# Nanobody replacements against a Brugia timori SH2 domain-containing protein

The target is an SH2 domain-containing protein from Brugia timori.

Target sequence: MSRDETDALLNARGVNGDYLVRDSESNPGDYSISLKAAGRNKHFWVQVDTTNKSFKIGTRTFVTMDDLLKHYMASPIYTNDKTNERLFLIKPLPR

Starting nanobody, numbered sequentially along the chain: QVQLVESGGGLVQAGGSLRLSCAASGLTLSNYDTGWFRQAPGKEREFVAAIFIGGITKYADSVKGRFTISRDNSKNTQYLQMNSLKPEDTAVYYCAATRTLGTTRPEDYDYWGQGTQVTVSS

In silico complex, binder last:
């Protein structure tokens, strides 16, 4: 599923905080987390480290994708101090 | 207040080099994905290069091997070294920053500079 297709799906079916995990278009073998938001949706690169069997997002490393998702349900995955936007993963978009 | 201020643009002959600078205030560049975009007359703004949070760099295919992005965290300044310049590199170059991790799409960048003109003559 492409980023554009994901945006269309999130905008048609999602509410703010709904997310899905998809294959990265730009980085084969990696993932993206796509998050429904009030303004533009947010898309986050999850780098797979096959050597260490881990998942990296920004400066953080997680042993599993589930641990990564759980962390960003409790801590903001996106902030913008200019707009005071703080976004969390809330629930997966139903397939 | 966040400001990104580009400098170092100008007129240069084909084959020449320029180094662009982007000085930031109101944010710490090392906490953001940061990059360079460019826009030629009549064209859409396009990705040139980025340093993602965590240190990974990415380049547009059209500039790979010729352009180098770097950052000096002590000066809160990002650079674009442009070598072997071609007339098609002529554009306004913009510095940008975002918290949307790992993106090369201009619509995902939250903070923008005013741009600096680069003109490459044949």
């Amino acid at each position: 599923m492409s980023r554009d297709e994901t945006d269309a799906l999130l905008n048609a079916r999602g509410v703010n905080g709904d997310y899905l995990v998809r294959d990265s278009e730009s980085n084969p073998g990696d993932y993206s987390i796509s998050l429904k938001a009030a303004g533009r949706n947010k898309h986050f690169w999850v780098q797979v480290d096959t050597t260490n069997k881990s998942f990296k997002i920004g400066t953080r490393t997680f042993v599993t994708m589930d641990d990564l998702l759980k962390h960003y349900m409790a801590s903001p995955i996106y902030t913008n101090d200019k707009t005071n936007e703080r976004l969390f993963l809330i629930k997966p978009l139903p397939r | 207040q966040v400001q990104l201020v580009e400098s170092g643009g100008g007129l240069v002959q084909a084959g020449g080099s320029l180094r662009l600078s982007c000085a930031a205030s109101g944010l710490t560049l090392s906490n953001y994905d940061t990059g360079w975009f460019r826009q030629a007359p009549g064209k859409e703004r396009e990705f040139v290069a980025a340093i993602f949070i965590g240190g990974i760099t990415k380049y547009a295919d059209s500039v790979k091997g010729r352009f180098t992005i770097s950052r000096d965290n002590s000066k809160n300044t990002q650079y674009l070294q442009m070598n072997s310049l071609k007339p098609e590199d002529t554009a306004v170059y913009y510095c940008a920053a975002t918290r949307t991790l790992g993106t090369t799409r201009p619509e995902d960048y939250d903070y923008w500079g005013q741009g600096t003109q680069v003109t490459v003559s044949s």

All structures and binding effects described here are predicted by computation, and none is measured in a laboratory.

## CDR3 and the target's strands

Trial 1 makes Leu101Phe and Tyr111Gln in CDR3 of the starting nanobody, the first template. Leu101 packs against target Phe44 and Ile57 and forms a backbone-to-backbone hydrogen bond with Trp45, while Tyr111 hydrogen-bonds to target Asn80 and rests on Lys82. The pair ranks far worse and is dropped. No reliable binding pose emerges. Phenylalanine may crowd the leucine site, or glutamine may lack the surface to cover Lys82, but the effects cannot be separated.

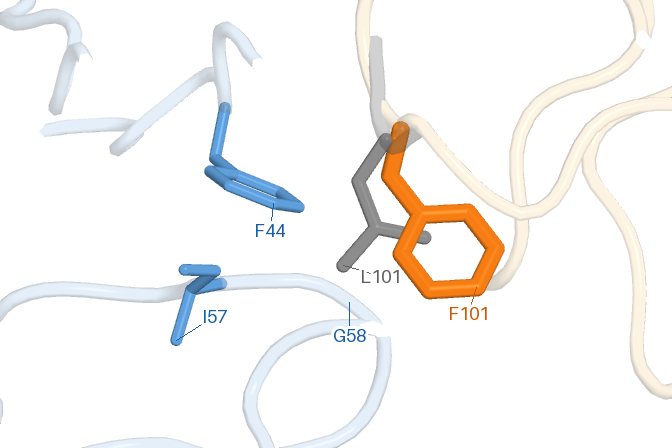
Leu101Phe, overlaid on the template's pose, near target Phe44, Ile57 and Gly58, with the old side chain gray, the new one orange and target residues blue. In every panel, a dashed line is a polar contact in that particular model; a bond that most other predictions lack is treated as absent in the text.

Trial 2 combines Arg99Lys and Asp110Glu in CDR3. Arg99 lies against target Tyr78 and Thr79, and Asp110 makes a salt bridge with target Arg40 and a hydrogen bond to Tyr78. The variant ranks better and becomes the template. Lys99 keeps the same packing, while Glu110 gives up Arg40 but now packs on Tyr78 as well as bonding to it. Nanobody Leu101 gains contact with target Gly58, although the Arg105 bridge to target Asp4 and the Tyr111 bond to target Asn80 disappear. A closer fit around Tyr78 may help, but neither replacement can be credited alone.

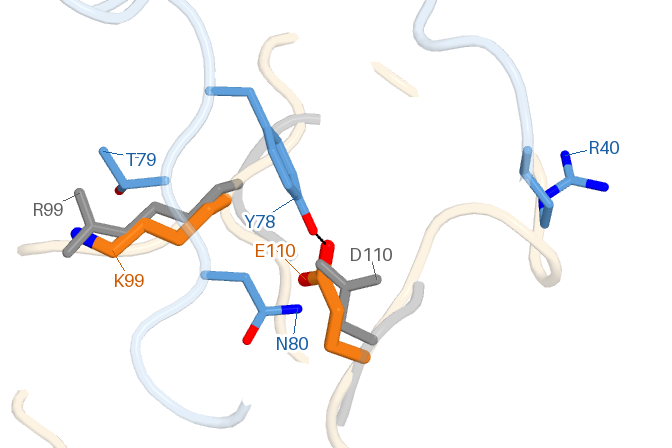
Asp110Glu and Arg99Lys with target Arg40, Tyr78, Thr79 and Asn80.

Trial 3 pairs Tyr32Ile in CDR1 with Gly102Ile in CDR3. Tyr32 only grazes target Asp81, and Gly102 just reaches target Trp45. The result is a large predicted loss, so the template stays. The variant has no dependable pose. A branched side chain may not fit where glycine sits, though losing the tyrosine could also matter.

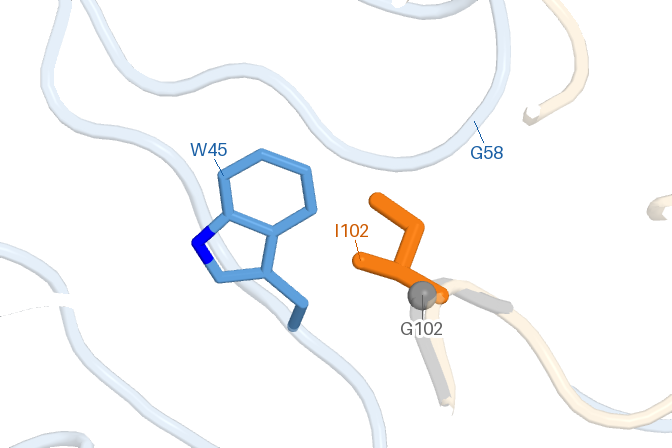
Gly102Ile, overlaid on the template's pose, beside target Trp45 and Gly58.

## The helix and the surroundings of target Trp45

Trial 4 is Arg105Asp in CDR3. Arg105 packs against Arg3 of the target's helix, despite their like charges. The replacement is predicted to be strongly deleterious and is discarded. The complex cannot be modelled with confidence. Aspartate might seem a natural partner for Arg3, but it probably sacrifices the long chain's packing and brings negative charge near target Asp4 and Glu25, the arginine's salt-bridge partners in the starting design.

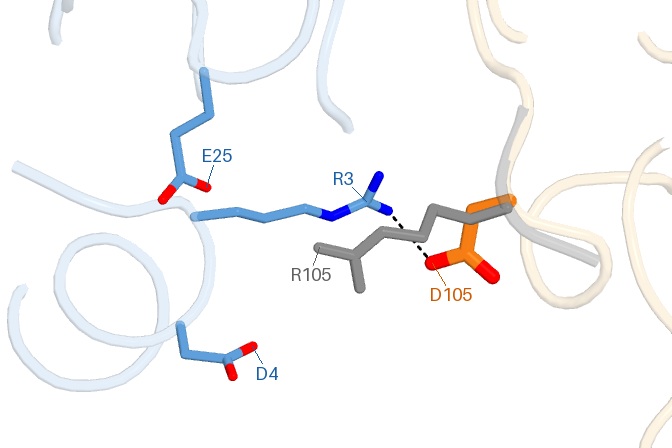
Arg105Asp with target Arg3, Asp4 and Glu25.

Trial 5 makes Gly54Asn in CDR2, where the glycine brushes target Thr59. This scores above the template and replaces it. Asn54 hydrogen-bonds to the backbone of target Gly58, while nanobody Leu101 loses its packing on target Phe44. A small amide appears to suit this loop, offering a polar contact that glycine has no side chain to make.

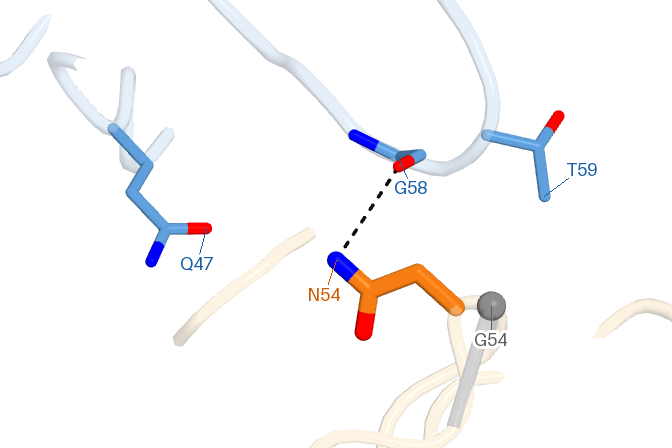
Gly54Asn with target Gln47, Gly58 and Thr59.

Trial 6 tests Gly102Ser alone, at the CDR3 position that lightly touches target Trp45. It ranks far worse and is not kept. No credible pose is found. Since even serine has this effect, the loop may need either the empty space or a backbone conformation that glycine adopts most easily.

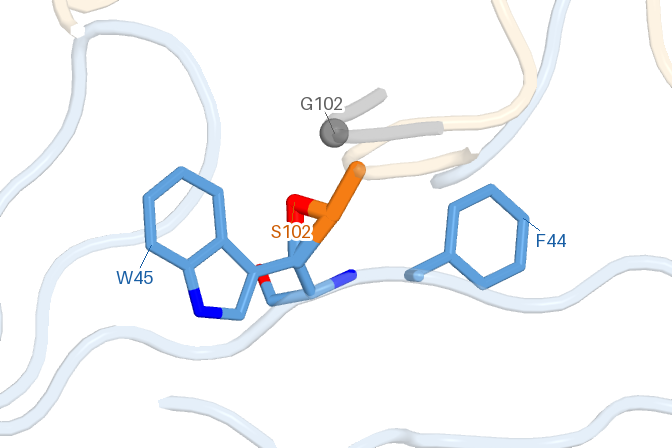
Gly102Ser beside target Phe44 and Trp45.

Trial 7 introduces Phe52Tyr and Asn54Tyr in CDR2. Phe52 lies on target Trp45, and Asn54 bonds to the target's Gly58 backbone. A large loss is predicted, leaving the template unchanged. The binding pose is uncertain. A ring at 54 could be too bulky for the loop it faces, but the added hydroxyl at 52 may contribute.

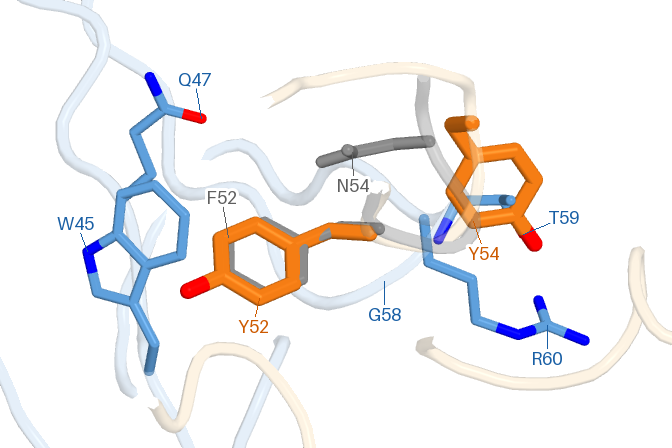
Asn54Tyr and Phe52Tyr, overlaid on the template's pose, near target Trp45, Gln47, Gly58 and Thr59.

Trial 8 enlarges residues in CDR2 and CDR3 with Phe52Trp and Leu101Tyr. Both contact target Trp45, Phe52 by packing and Leu101 through a backbone hydrogen bond. The variant scores far below the template and is set aside. It yields no trustworthy pose. Extra bulk around Trp45 may keep the backbones apart, though either replacement could be responsible.

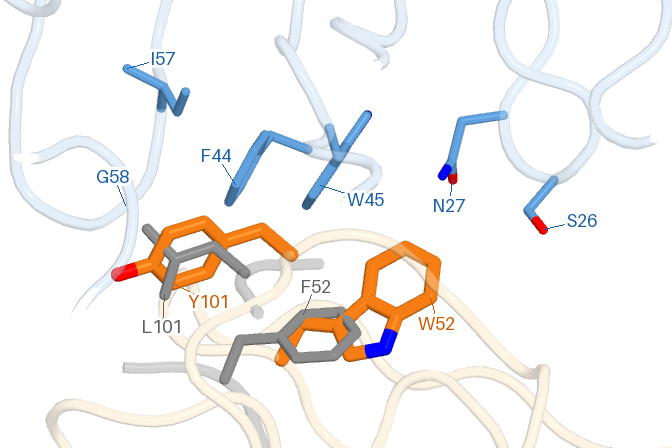
Leu101Tyr and Phe52Trp with target Phe44, Trp45, Ile57 and Gly58.

Trial 9 returns to the glycine that skims target Trp45, with Gly102Glu. The predicted effect is strongly deleterious, and glycine stays. Again the nanobody has no well-defined placement. Small polar and longer charged side chains now give the same result, which suggests that having a side chain at all is the difficulty.

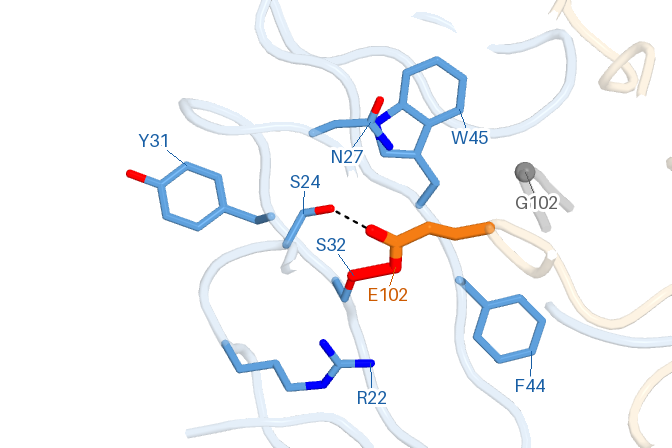
Gly102Glu among target Arg22, Ser24, Phe44 and Trp45.

## Around target Arg40 and Asp81

Trial 10 is Thr100Glu in CDR3. In the template, Thr100 packs against target Phe44. The replacement is predicted to be beneficial and is carried forward as the new template. Glu100 forms a salt bridge with target Arg40, lies along Lys42 and hydrogen-bonds to the His43 backbone. Nanobody Leu101 adds a backbone bond to target His43 and regains Phe44, Asn54 switches from target Gly58 to Gln47, and Lys99 leaves target Thr79. Glutamate's reach and negative charge likely suit this basic patch and help seat CDR3 along the strand.

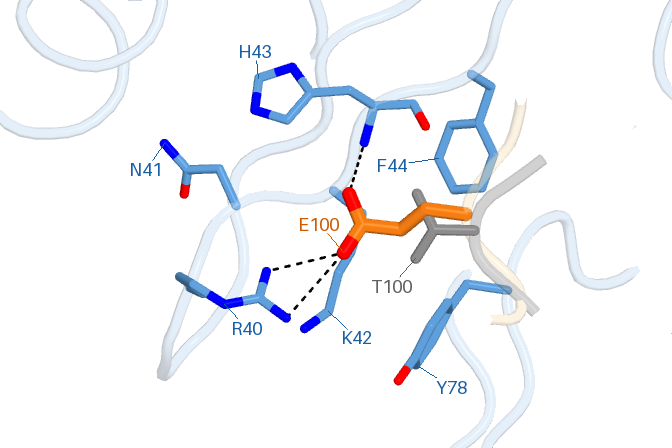
Thr100Glu with target Arg40, Lys42, His43 and Phe44.

Trial 11 combines Gly102Ser and Tyr111Thr in CDR3. Gly102 still barely meets target Trp45, while Tyr111 now hydrogen-bonds to target Asn80 and the backbones of Asp81 and Lys82, and packs on Lys82. This pair ranks far worse and is dropped. No firm pose is obtained. Gly102Ser alone did the same in trial 6, so little can be learned about the threonine.

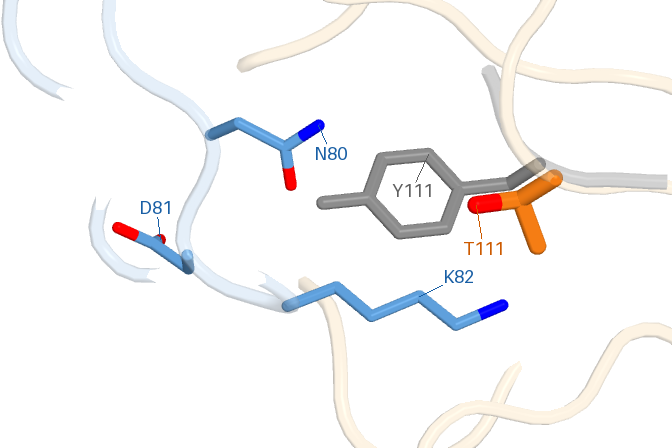
Tyr111Thr with target Asn80, Asp81 and Lys82.

Trial 12 makes Tyr32Lys in CDR1, where the tyrosine now hydrogen-bonds to target Asp81. The variant scores far below the template, which is retained. Lys32 does form a salt bridge with Asp81, and nanobody Val2 and Lys99 pick up packing on target Lys82 and Thr79, respectively. However, Tyr111 loses its bond to the target's Lys82 backbone. These contacts do not explain so large a loss, though the aromatic ring may help support the neighboring loops.

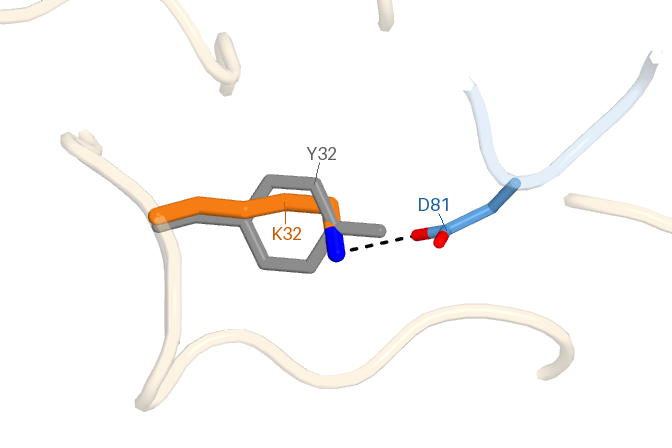
Tyr32Lys beside target Asp81.

Trial 13 reverses a CDR3 charge with Glu107Lys. Glu107 uses its backbone to hydrogen-bond to target Arg40. The outcome is a large predicted loss, and the replacement is not adopted. The backbone bond survives and nanobody Thr103 gains a bond to target Arg3, while Tyr111 loses its bond to the target's Lys82 backbone. A positive charge near Arg3 and Arg40 is the likely cost, suggesting that a side chain's charge can matter even when the direct contact comes from the backbone.

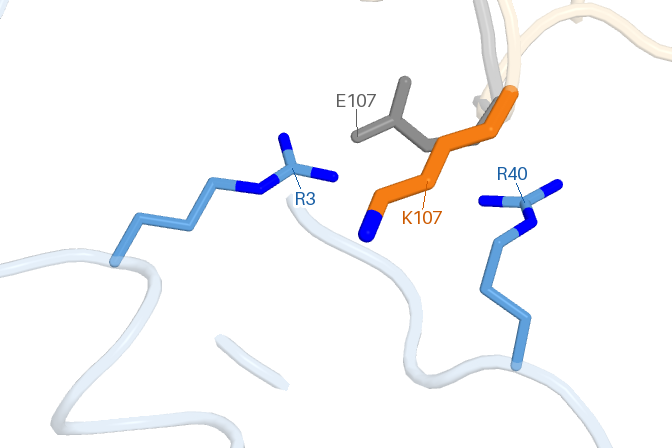
Glu107Lys with target Arg3 and Arg40.

Trial 14 is Asp108Thr, at the CDR3 residue that forms salt bridges with target Arg3 and Arg40. It is predicted to be strongly deleterious, so aspartate remains. Thr108 merely packs against Arg40. Further away, nanobody Asn54 loses its bond to target Gln47, and Tyr111 its bond to the target's Asp81 backbone. Neutral packing apparently cannot substitute for a carboxylate between the arginines.

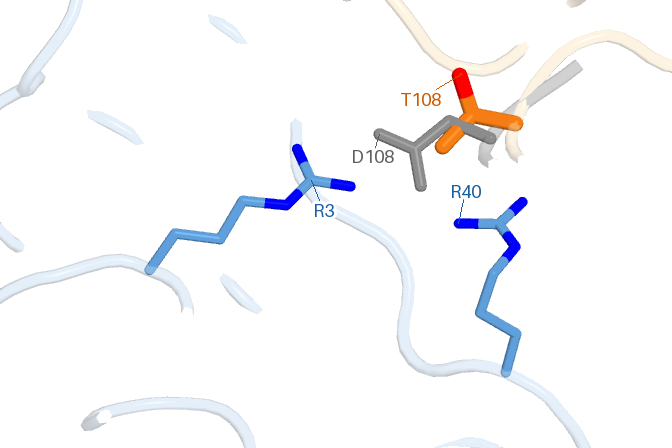
Asp108Thr with target Arg3 and Arg40.

Trial 15 joins Phe52Tyr in CDR2 with Glu100Phe in CDR3. Phe52 rests on target Trp45, and Glu100 engages target Arg40, Lys42 and the His43 backbone. The variant ranks far worse and is discarded. Tyr52 still packs on Trp45, while Phe100 lies against target Lys42 and Tyr78 without the salt bridge or hydrogen bond. The bonds from nanobody Asn54, Leu101 and Tyr111 to target Gln47, His43 and Asn80, respectively, also vanish. Losing the carboxylate is the more plausible cause, although this trial does not isolate it.

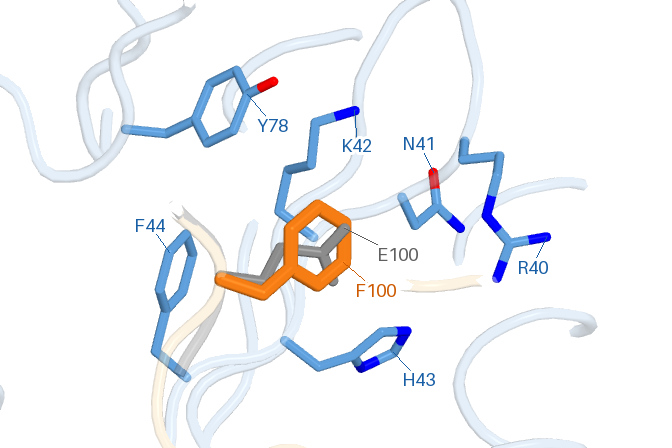
Glu100Phe with target Arg40, Lys42, His43 and Tyr78.

## The Gly58 loop and Tyr78 of the target

Trial 16 makes Tyr32Lys in CDR1 and Leu101Glu in CDR3. Tyr32 bonds to target Asp81, while Leu101 pairs with the backbones of target His43 and Trp45 and packs on Phe44, Ile57 and Gly58. The prediction is a large loss, and the template holds. No convincing pose remains. Tyr32Lys alone ranked far worse but kept a pose, so placing a charge in leucine's hydrophobic site may add further disruption.

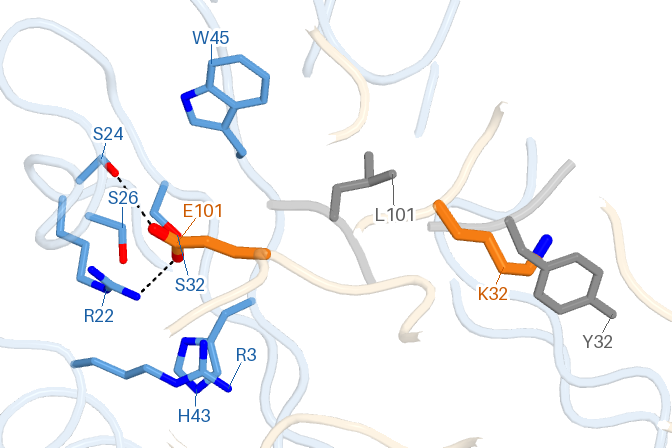
Leu101Glu and Tyr32Lys, shown with target Arg3, Arg22, His43 and Trp45.

Trial 17 pairs Ile53Tyr in CDR2 with Glu110Gln in CDR3. Ile53 sits against target Gly58 and Thr59, and Glu110 both packs on and hydrogen-bonds to target Tyr78. This scores far below the template and is not carried forward. The pose is too uncertain to interpret. Tyrosine may crowd the loop, or glutamine may remove useful charge near the target's basic patch.

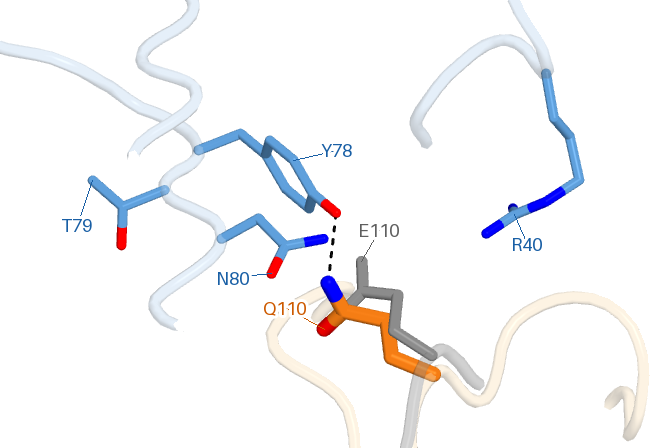
Glu110Gln with target Arg40, Tyr78, Thr79 and Asn80.

## The whole interface

The best design is the template from trial 10, carrying Gly54Asn, Arg99Lys, Thr100Glu and Asp110Glu. It ranks far better than the starting nanobody, and its interface is predicted with confidence.

Final sequence: QVQLVESGGGLVQAGGSLRLSCAASGLTLSNYDTGWFRQAPGKEREFVAAIFINGITKYADSVKGRFTISRDNSKNTQYLQMNSLKPEDTAVYYCAATKELGTTRPEDYEYWGQGTQVTVSS

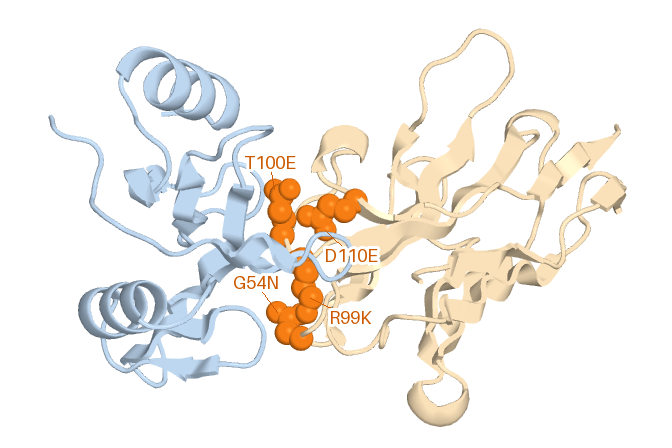
The final complex, with the target pale blue, the nanobody pale orange and side chains that differ from the start as orange spheres.

The predictions favor a CDR3 that pairs its backbone with the target strand at His43 and Trp45. Nanobody Leu101 makes those bonds and covers target Phe44, Ile57 and Gly58, with glycine needed beside it at 102. Aromatic or charged residues at 101 appear only in much lower-ranked variants, though always alongside another replacement.

Target Arg3, Arg40 and Lys42 favor acidic partners at nanobody positions 100, 107 and 108. Nanobody Arg105 is the exception, packing on target Arg3 and bridging to Asp4 in the final model. Around target Tyr78, the predictions prefer Lys99 and Glu110 as a pair, while nanobody Tyr32 and Tyr111 supply hydrogen bonds across target Asn80 to Lys82. In CDR2, hydrophobic Phe52 and Ile56 cover target Trp45, Ile53 meets target Gly58 and Thr59, and a small amide at 54 reaches target Gln47.

The predictions most clearly disfavor adding a side chain at nanobody position 102, removing the negative charge at 108, reversing the charge at 105 or 107, and trading Tyr32 for lysine. With less certainty, they also argue against larger aromatic residues in CDR2.